Biochemist: How does a small helical binder grip a surface made largely of hydrophobic side chains and prolines, with a few charges among them? That is the problem at this site on dCTP deaminase.

The target sequence is: MGLKSDKWIREQSIENQMIEPFCEENIGKGVVSYGLSSYGYDIRVGCEFKIFTNIGGTVVDPKNFDEKNVVDFIGDICIVPPNSFALARTVEYFKMPHDVLAICLGKSTYARCGIIVNVTPFEPGFNGHITIEISNTTPLPAKIYANEGIAQVLFLQGDEPCETSYADKKGKYQDQEGITLPRILK

The starting minibinder, 68 residues long, is: DEEEEEILAILIELAKRMRRLSAEWIAKLRNGEDATPVFRELERVHDDFAERAAGRDRPRIKAAIAAN

Predicted complex (target, then binder):
Amino acid sequence: MGLKSDKWIREQSIENQMIEPFCEENIGKGVVSYGLSSYGYDIRVGCEFKIFTNIGGTVVDPKNFDEKNVVDFIGDICIVPPNSFALARTVEYFKMPHDVLAICLGKSTYARCGIIVNVTPFEPGFNGHITIEISNTTPLPAKIYANEGIAQVLFLQGDEPCETSYADKKGKYQDQEGITLPRILK
Amino acid sequence: DEEEEEILAILIELAKRMRRLSAEWIAKLRNGEDATPVFRELERVHDDFAERAAGRDRPRIKAAIAAN
């Protein structure tokens, strides 16, 4: 129980497809690194991006999100405008064990450039690609390299099974394949 | 030094150009227009900025860009 090591992550990914595709090595030459590390896994950002274009004084309202302010982009390098953000998704599809929660931290390579990467926790029993929130806090455009590392995932095994899993709650992002815009459950 | 102030002025203008090009790129994507030429120019300006900024006083550069 507790923080899971590379041995456990490898076993879950090979035997149960917890991470697919799974990169057993840590690949770092010429790229923002990704793959298996000692106590976590470095995930990659995919090539699909939703860039937010909130220009000129419009209030951003999570309860009344205006999808028309979103520009879709597919490519090997996404440019996030100054003081703006984008949504993306992981290359990897995750199948979370029912007693494991994952937390995620943006890689320092981006953080040291003023690019904040956020990923919400992976709930036990979650299946799907993970949405990645990328914020450019700088007054300059920021490059995001698709198919390279973006965040590190840490896996925490609970002491006992949860009473209600993400799948049991019919979580709003279960089985997502693409980038999902903000949702409010009714 | 005069040389440092000239380089800082160049970096400010490159940053302004990157911001304009970024806005143009987004506008073309939104309108379904061919954004590739603007993207290539934005990449060139970004690389030029990075090259000129290498090894320079990062806090001073950041402050000047934010002020302009």
């Amino acid at each position: 129980m507790g923080l899971k090591s590379d041995k456990w992550i490898r076993e879950q990914s090979i035997e149960n497809q917890m991470i697919e595709p799974f990169c057993e090595e840590n690949i770092g030459k010429g790229v923002v690194s990704y793959g298996l590390s000692s106590y976590g896994y470095d995930i990659r950002v995919g090539c699909e991006f939703k860039i937010f274009t909130n220009i000129g004084g419009t209030v951003v309202d999570p309860k009344n999100f205006d999808e028309k302010n979103v520009v879709d982009f597919i490519g090997d390098i996404c440019i996030v405008p100054p003081n703006s953000f984008a949504l993306a998704r992981t290359v990897e599809y995750f199948k979370m064990p029912h007693d494991v929660l994952a937390i995620c931290l943006g890689k320092s390579t981006y953080a040291r450039c003023g690019i904040i990467v956020n990923v919400t926790p992976f709930e036990p029993g979650f299946n799907g690609h993970i949405t990645i929130e990328i914020s450019n806090t700088t007054p300059l455009p920021a490059k995001i390299y698709a198919n390279e590392g973006i965040a590190q995932v840490l896996f925490l095994q609970g002491d006992e099974p949860c009473e209600t899993s993400y799948a049991d709650k019919k979580g709003k992002y279960q089985d997502q394949e693409g980038i999902t815009l903000p949702r409010i459950l009714k | 030094d005069e040389e440092e102030e000239e380089i800082l002025a160049i970096l400010i203008e490159l940053a302004k150009r990157m911001r304009r090009l970024s806005a143009e790129w987004i506008a073309k994507l939104r309108n379904g227009e061919d954004a590739t030429p603007v993207f290539r120019e934005l990449e060139r300006v970004h690389d030029d900025f990075a090259e000129r900024a290498a090894g320079r006083d990062r806090p001073r550069i950041k402050a000047a860009i934010a002020a302009n």

Structural biologist: Its three helices face a patch of target strands and loops. All structures and effects here come from computation, with no experimental measurement. Each step is compared with the reference, the best design up to that point.

Biochemist: Take I to V at position 65. In the binder's third helix, I65 rests against target P139 and L140.

Structural biologist: Computed binding goes up sharply, and this becomes the reference. V65 keeps both partners, while binder M18 gains contact with target L140. Losing a methyl group may let the helices settle closer around this loop.

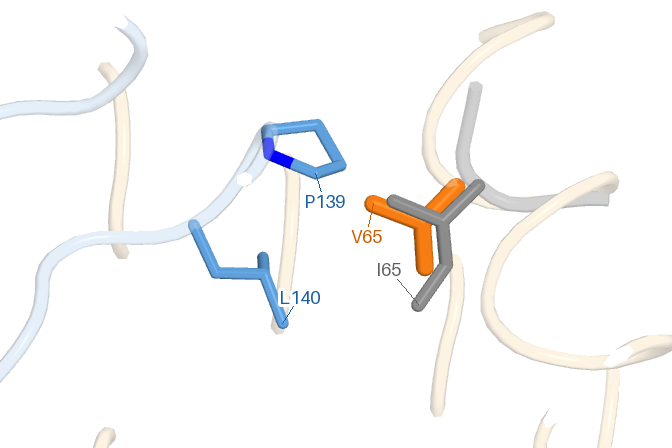
I to V at position 65 beside target P139 and L140, with the old side chain gray, the new one orange and target residues blue. Throughout, dashed lines are the polar contacts of just the one model drawn; the text goes by what most predictions agree on, which may be fewer bonds.

Biochemist: What about W to L at position 25? This first-helix tryptophan lies against target I51, F73 and I79.

Structural biologist: The variant ranks far lower, with no reliable bound arrangement predicted. Leucine is hydrophobic too, but probably cannot span the patch that the broad indole ring covers.

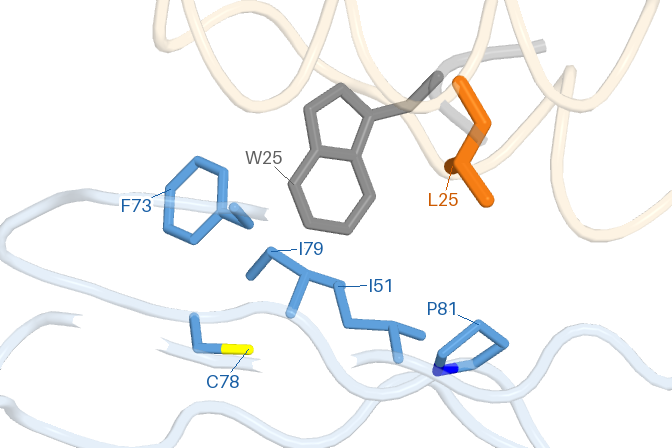
W to L at position 25, with target I51, F73, C78, I79 and P81.

Biochemist: In the second helix, D47 forms a salt bridge with target K143. What does D to L at position 47 do?

Structural biologist: The predicted effect is strongly negative, and the binder's placement becomes uncertain. Leucine offers the lysine's positive charge no partner, which is the likely cost.

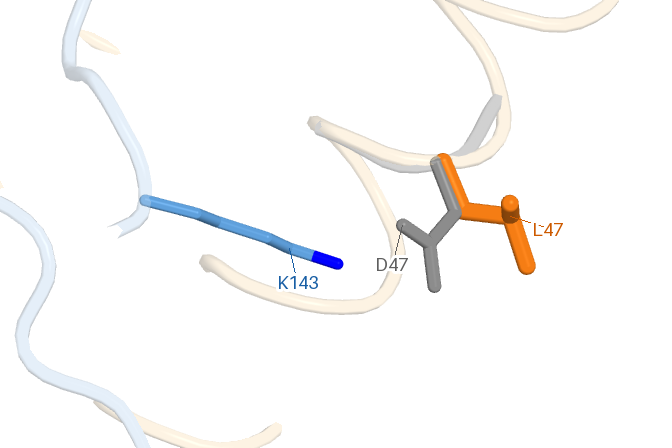
D to L at position 47, overlaid on the reference pose near target K143.

Biochemist: And D to T at position 47, exchanging that same salt bridge for a polar side chain?

Structural biologist: It also ranks far lower and yields no dependable complex. Threonine can form hydrogen bonds, but it is uncharged, and its hydroxyl may not reach target K143.

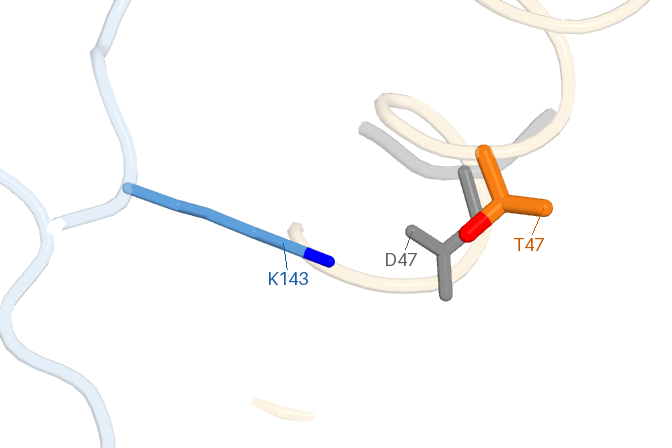
D to T at position 47, near target K143.

Biochemist: Back in the first helix, I26 touches target I51, T53 and P81. How does I to L at position 26 fare?

Structural biologist: Computed binding goes down a long way. L26 touches the same residues, so the contacts don't explain it. Perhaps the position of the branch matters to the fit.

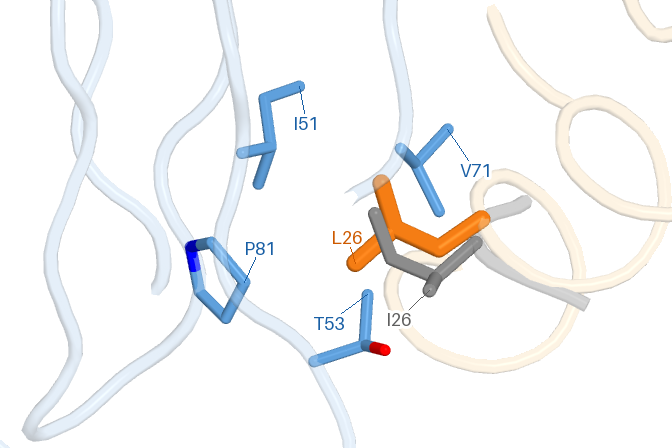
I to L at position 26, among target I51, T53, V71 and P81.

Biochemist: Consider A to I at position 15, where the first-helix alanine only grazes target L140.

Structural biologist: That has a large negative predicted effect, and no convincing pose emerges. A side chain branched so near the backbone may fit poorly here.

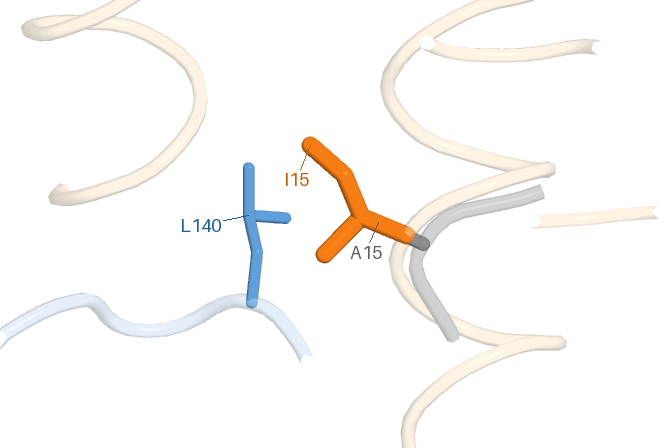
A to I at position 15, beside target L140.

Biochemist: The next step combines I to R at position 26, L to G at position 42 and A to L at position 66. I26 meets target I51, T53 and P81, second-helix L42 meets target I79, and third-helix A66 brushes target P139.

Structural biologist: The combination ranks far lower, without a trustworthy docked structure. Arginine brings charge to a mostly nonpolar patch, glycine removes packing and tends to weaken helices, and leucine adds bulk. Any of these could be responsible.

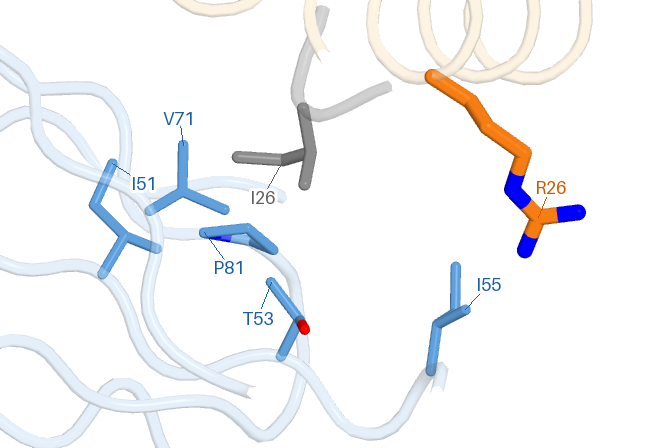
I to R at position 26, overlaid on the reference pose with target I51, T53, I55, V71 and P81.

Biochemist: What about I to V at position 26 alone, shortening the side chain that meets target I51, T53 and P81?

Structural biologist: Computed binding goes down, though less than with leucine. V26 retains only target T53, and binder F39 loses its contact with target F73. Isoleucine seems to offer both the reach and the shape for this spot.

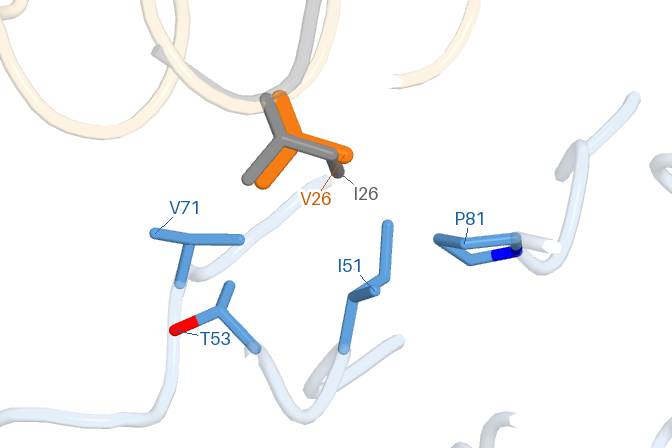
I to V at position 26, with target I51, T53, V71 and P81.

Biochemist: In the reference, that second-helix phenylalanine sits against target F73, I77 and I79. What follows from F to H at position 39?

Structural biologist: The design ranks higher and takes over as the reference, carrying V65 with it. H39 preserves those contacts and adds a hydrogen bond to the backbone of target I77. The gain plausibly comes from a ring that can both pack and satisfy an exposed backbone group.

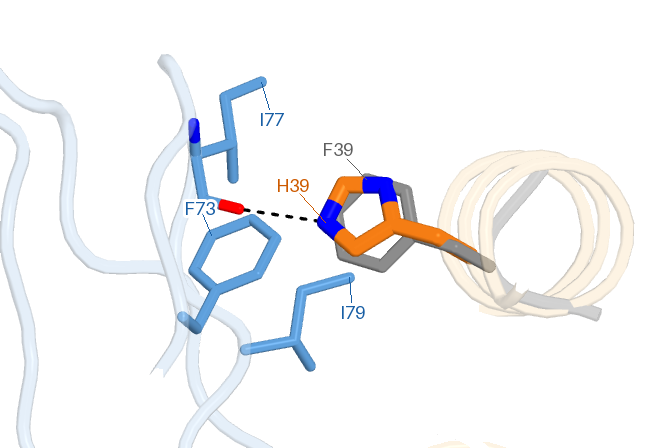
F to H at position 39, against target F73, I77 and I79.

Biochemist: Now S to L at position 22. This first-helix serine makes only glancing contact with target P81, P82 and P141.

Structural biologist: The predicted effect is strongly negative. L22 nestles against target P81 and P141, but binder M18 loses target L140, binder R19 loses target P82, and binder I26 loses target I51. Binder E43 also comes near the like-charged target D76. The added bulk may shift the binder, though which consequence matters is unclear.

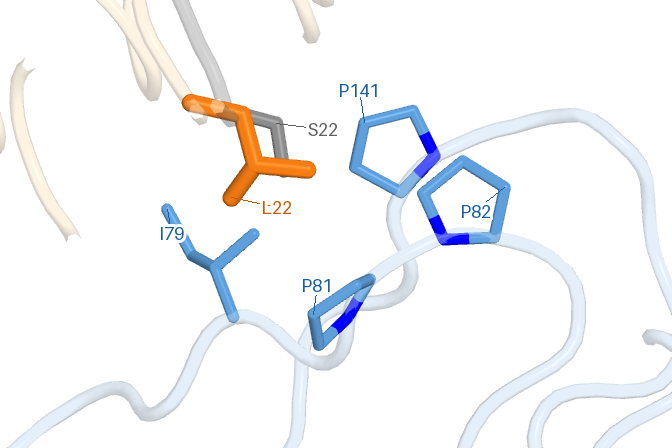
S to L at position 22, among target I79, P81, P82 and P141.

Biochemist: Suppose we combine M to K at position 18, E to T at position 43 and F to Y at position 49. First-helix M18 lies on target L140 and P141. In the second helix, E43 skims target I77, I79 and K143, and F49 touches target L140.

Structural biologist: Computed binding goes down steeply, and the model finds no secure placement. Adding a charge and a hydroxyl around target L140 could be costly, but these substitutions aren't tested separately.

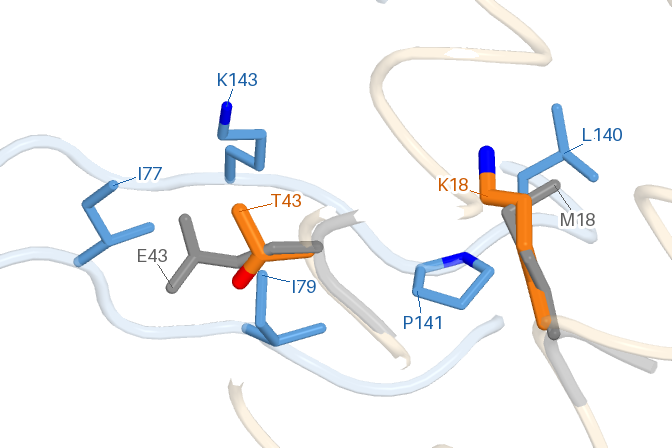
M to K at position 18 and E to T at position 43, with target I77, I79, L140, P141 and K143.

Biochemist: Another step joins S to L at position 22, H to M at position 46 and K to F at position 62. S22 grazes the target prolines as before. Second-helix H46 touches target K143 and hydrogen-bonds to the backbone of target P141, while third-helix K62 has no lasting target contact.

Structural biologist: This ranks higher, and all three substitutions enter the reference. L22 touches target P81. M46 gives up the hydrogen bond but lies along target I79, P141, A142 and K143, and F62 covers target T138, P139 and L140. Binder R58 gains a hydrogen bond to the backbone of target R112.

Binder M18, R19 and I26 lose the same contacts as with L22 alone, so those losses need not be decisive. The new hydrophobic packing probably outweighs them, although no single substitution can take the credit.

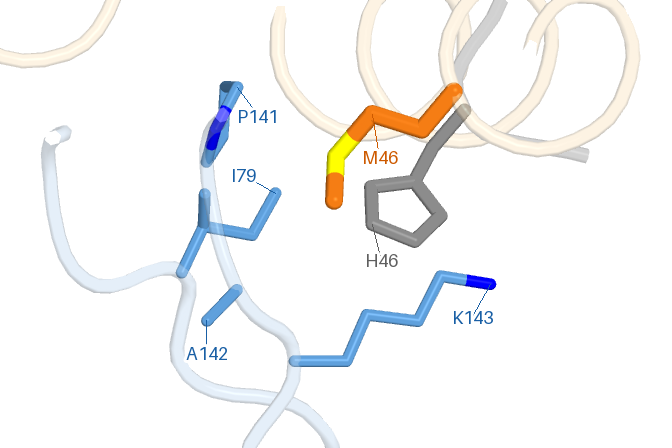
H to M at position 46, with target I79, P141, A142 and K143.

Biochemist: What happens with F to V at position 49, where the ring leans on target L140?

Structural biologist: The predicted effect is negative. V49 makes no persistent target contact, binder H39 loses its packing against target I77 and I79, and binder M46 loses target A142. Binder E43 again approaches target D76. Valine seems too short to brace this end of the second helix.

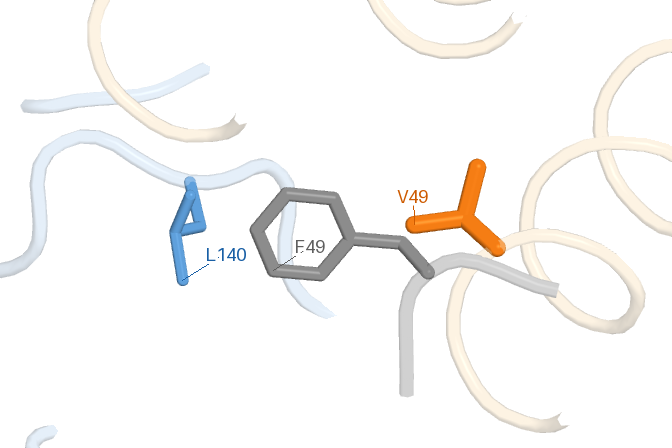
F to V at position 49, near target L140.

Biochemist: And R to L at position 56, in a binder loop with no regular contact with the target?

Structural biologist: Computed binding is essentially unchanged, so the reference keeps R56. L56 doesn't engage the target either, which probably explains the indifference, although binder V65 loses contact with target P139.

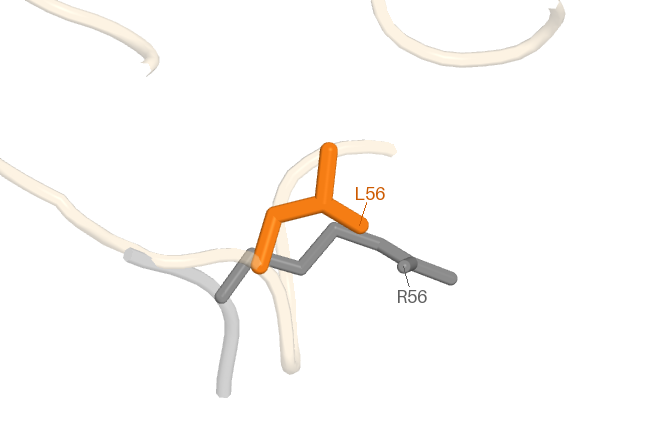
R to L at position 56, with no target residue close enough to be drawn.

Biochemist: Take A to L at position 15, D to N at position 47 and F to W at position 62 together. A15 brushes target L140, D47 pairs with target K143, and F62 covers target T138, P139 and L140.

Structural biologist: The variant ranks lower. L15 still only grazes target L140, N47 replaces the salt bridge with a hydrogen bond to target K143, and W62 has no stable target contact. Binder H39 loses target I79, binder M46 loses target A142, and binder R58 loses its hydrogen bond to target R112. Both the missing charge and a poorly fitting indole are plausible causes, but neither is isolated.

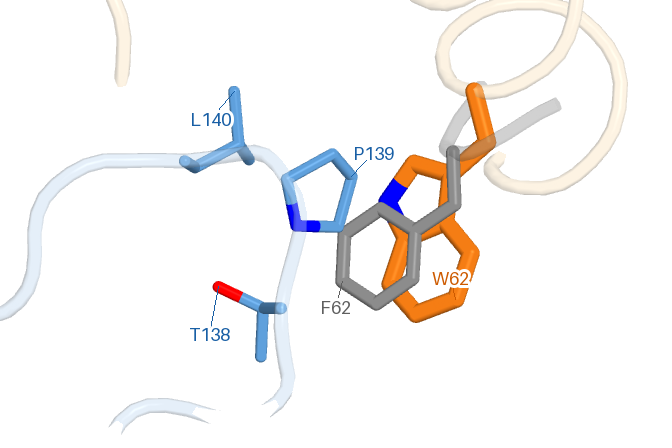
F to W at position 62, beside target T138, P139 and L140.

Biochemist: What about M to R at position 46? The methionine lies along target I79, P141, A142 and K143.

Structural biologist: Computed binding goes down substantially. R46 hydrogen-bonds to the backbone of target P141 and touches target K143, but no longer packs against target I79, P141 or A142. Binder H39 also loses target I79. The hydrogen bond apparently cannot repay the lost packing, and a positive charge beside the target lysine may add to the cost.

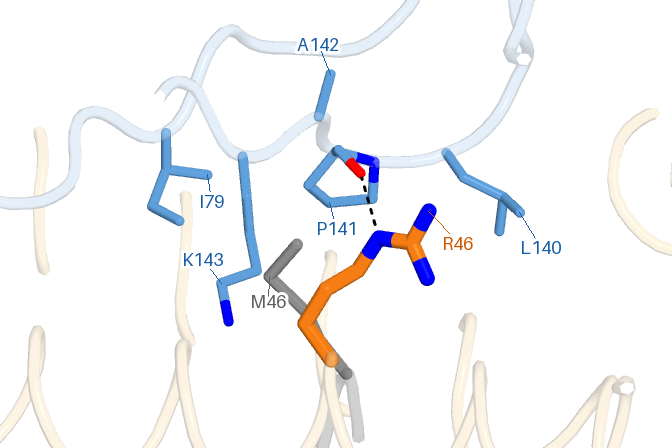
M to R at position 46, among target I79, L140, P141, A142 and K143.

Biochemist: Which design is best overall?

Structural biologist: The one carrying L22, H39, M46, F62 and V65. It ranks far higher than the start and has a confidently predicted interface.

Its sequence is: DEEEEEILAILIELAKRMRRLLAEWIAKLRNGEDATPVHRELERVMDDFAERAAGRDRPRIFAAVAAN

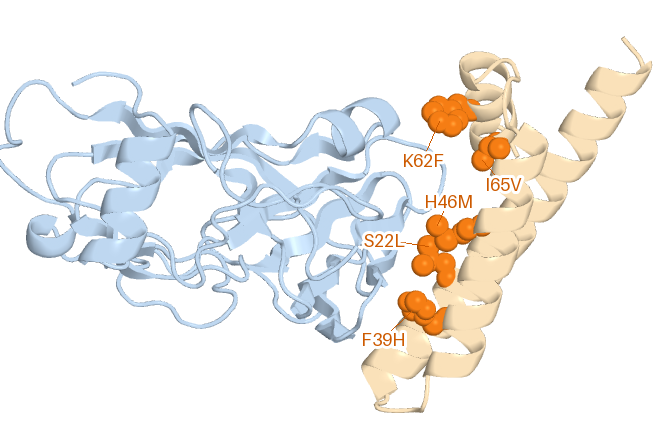
The whole final complex, with the target pale blue, the binder pale orange and side chains that differ from the start as orange spheres.

Biochemist: So what does this target want from a binder?

Structural biologist: The predictions favor closely fitted hydrophobic packing with well-placed polar partners. Over the target's strands, that means a broad ring at binder W25, isoleucine at position 26, and a ring that can also hydrogen-bond at H39. Binder L29 and L42 extend that packing, and R30 and R58 hydrogen-bond to the target, though none of these is varied alone.

Around the target stretch from T138 to K143, the models prefer compact V65, aromatic F49, flexible, nonpolar M46, and negatively charged D47 opposite the lysine. Binder M18 also packs here, while F62 and L22 are supported only together with M46.

The predictions argue against shrinking binder positions 25, 26 or 49, removing the charge at 47, or placing arginine at 46. They also discourage isoleucine at 15, leucine at 26, and leucine at 22 on its own.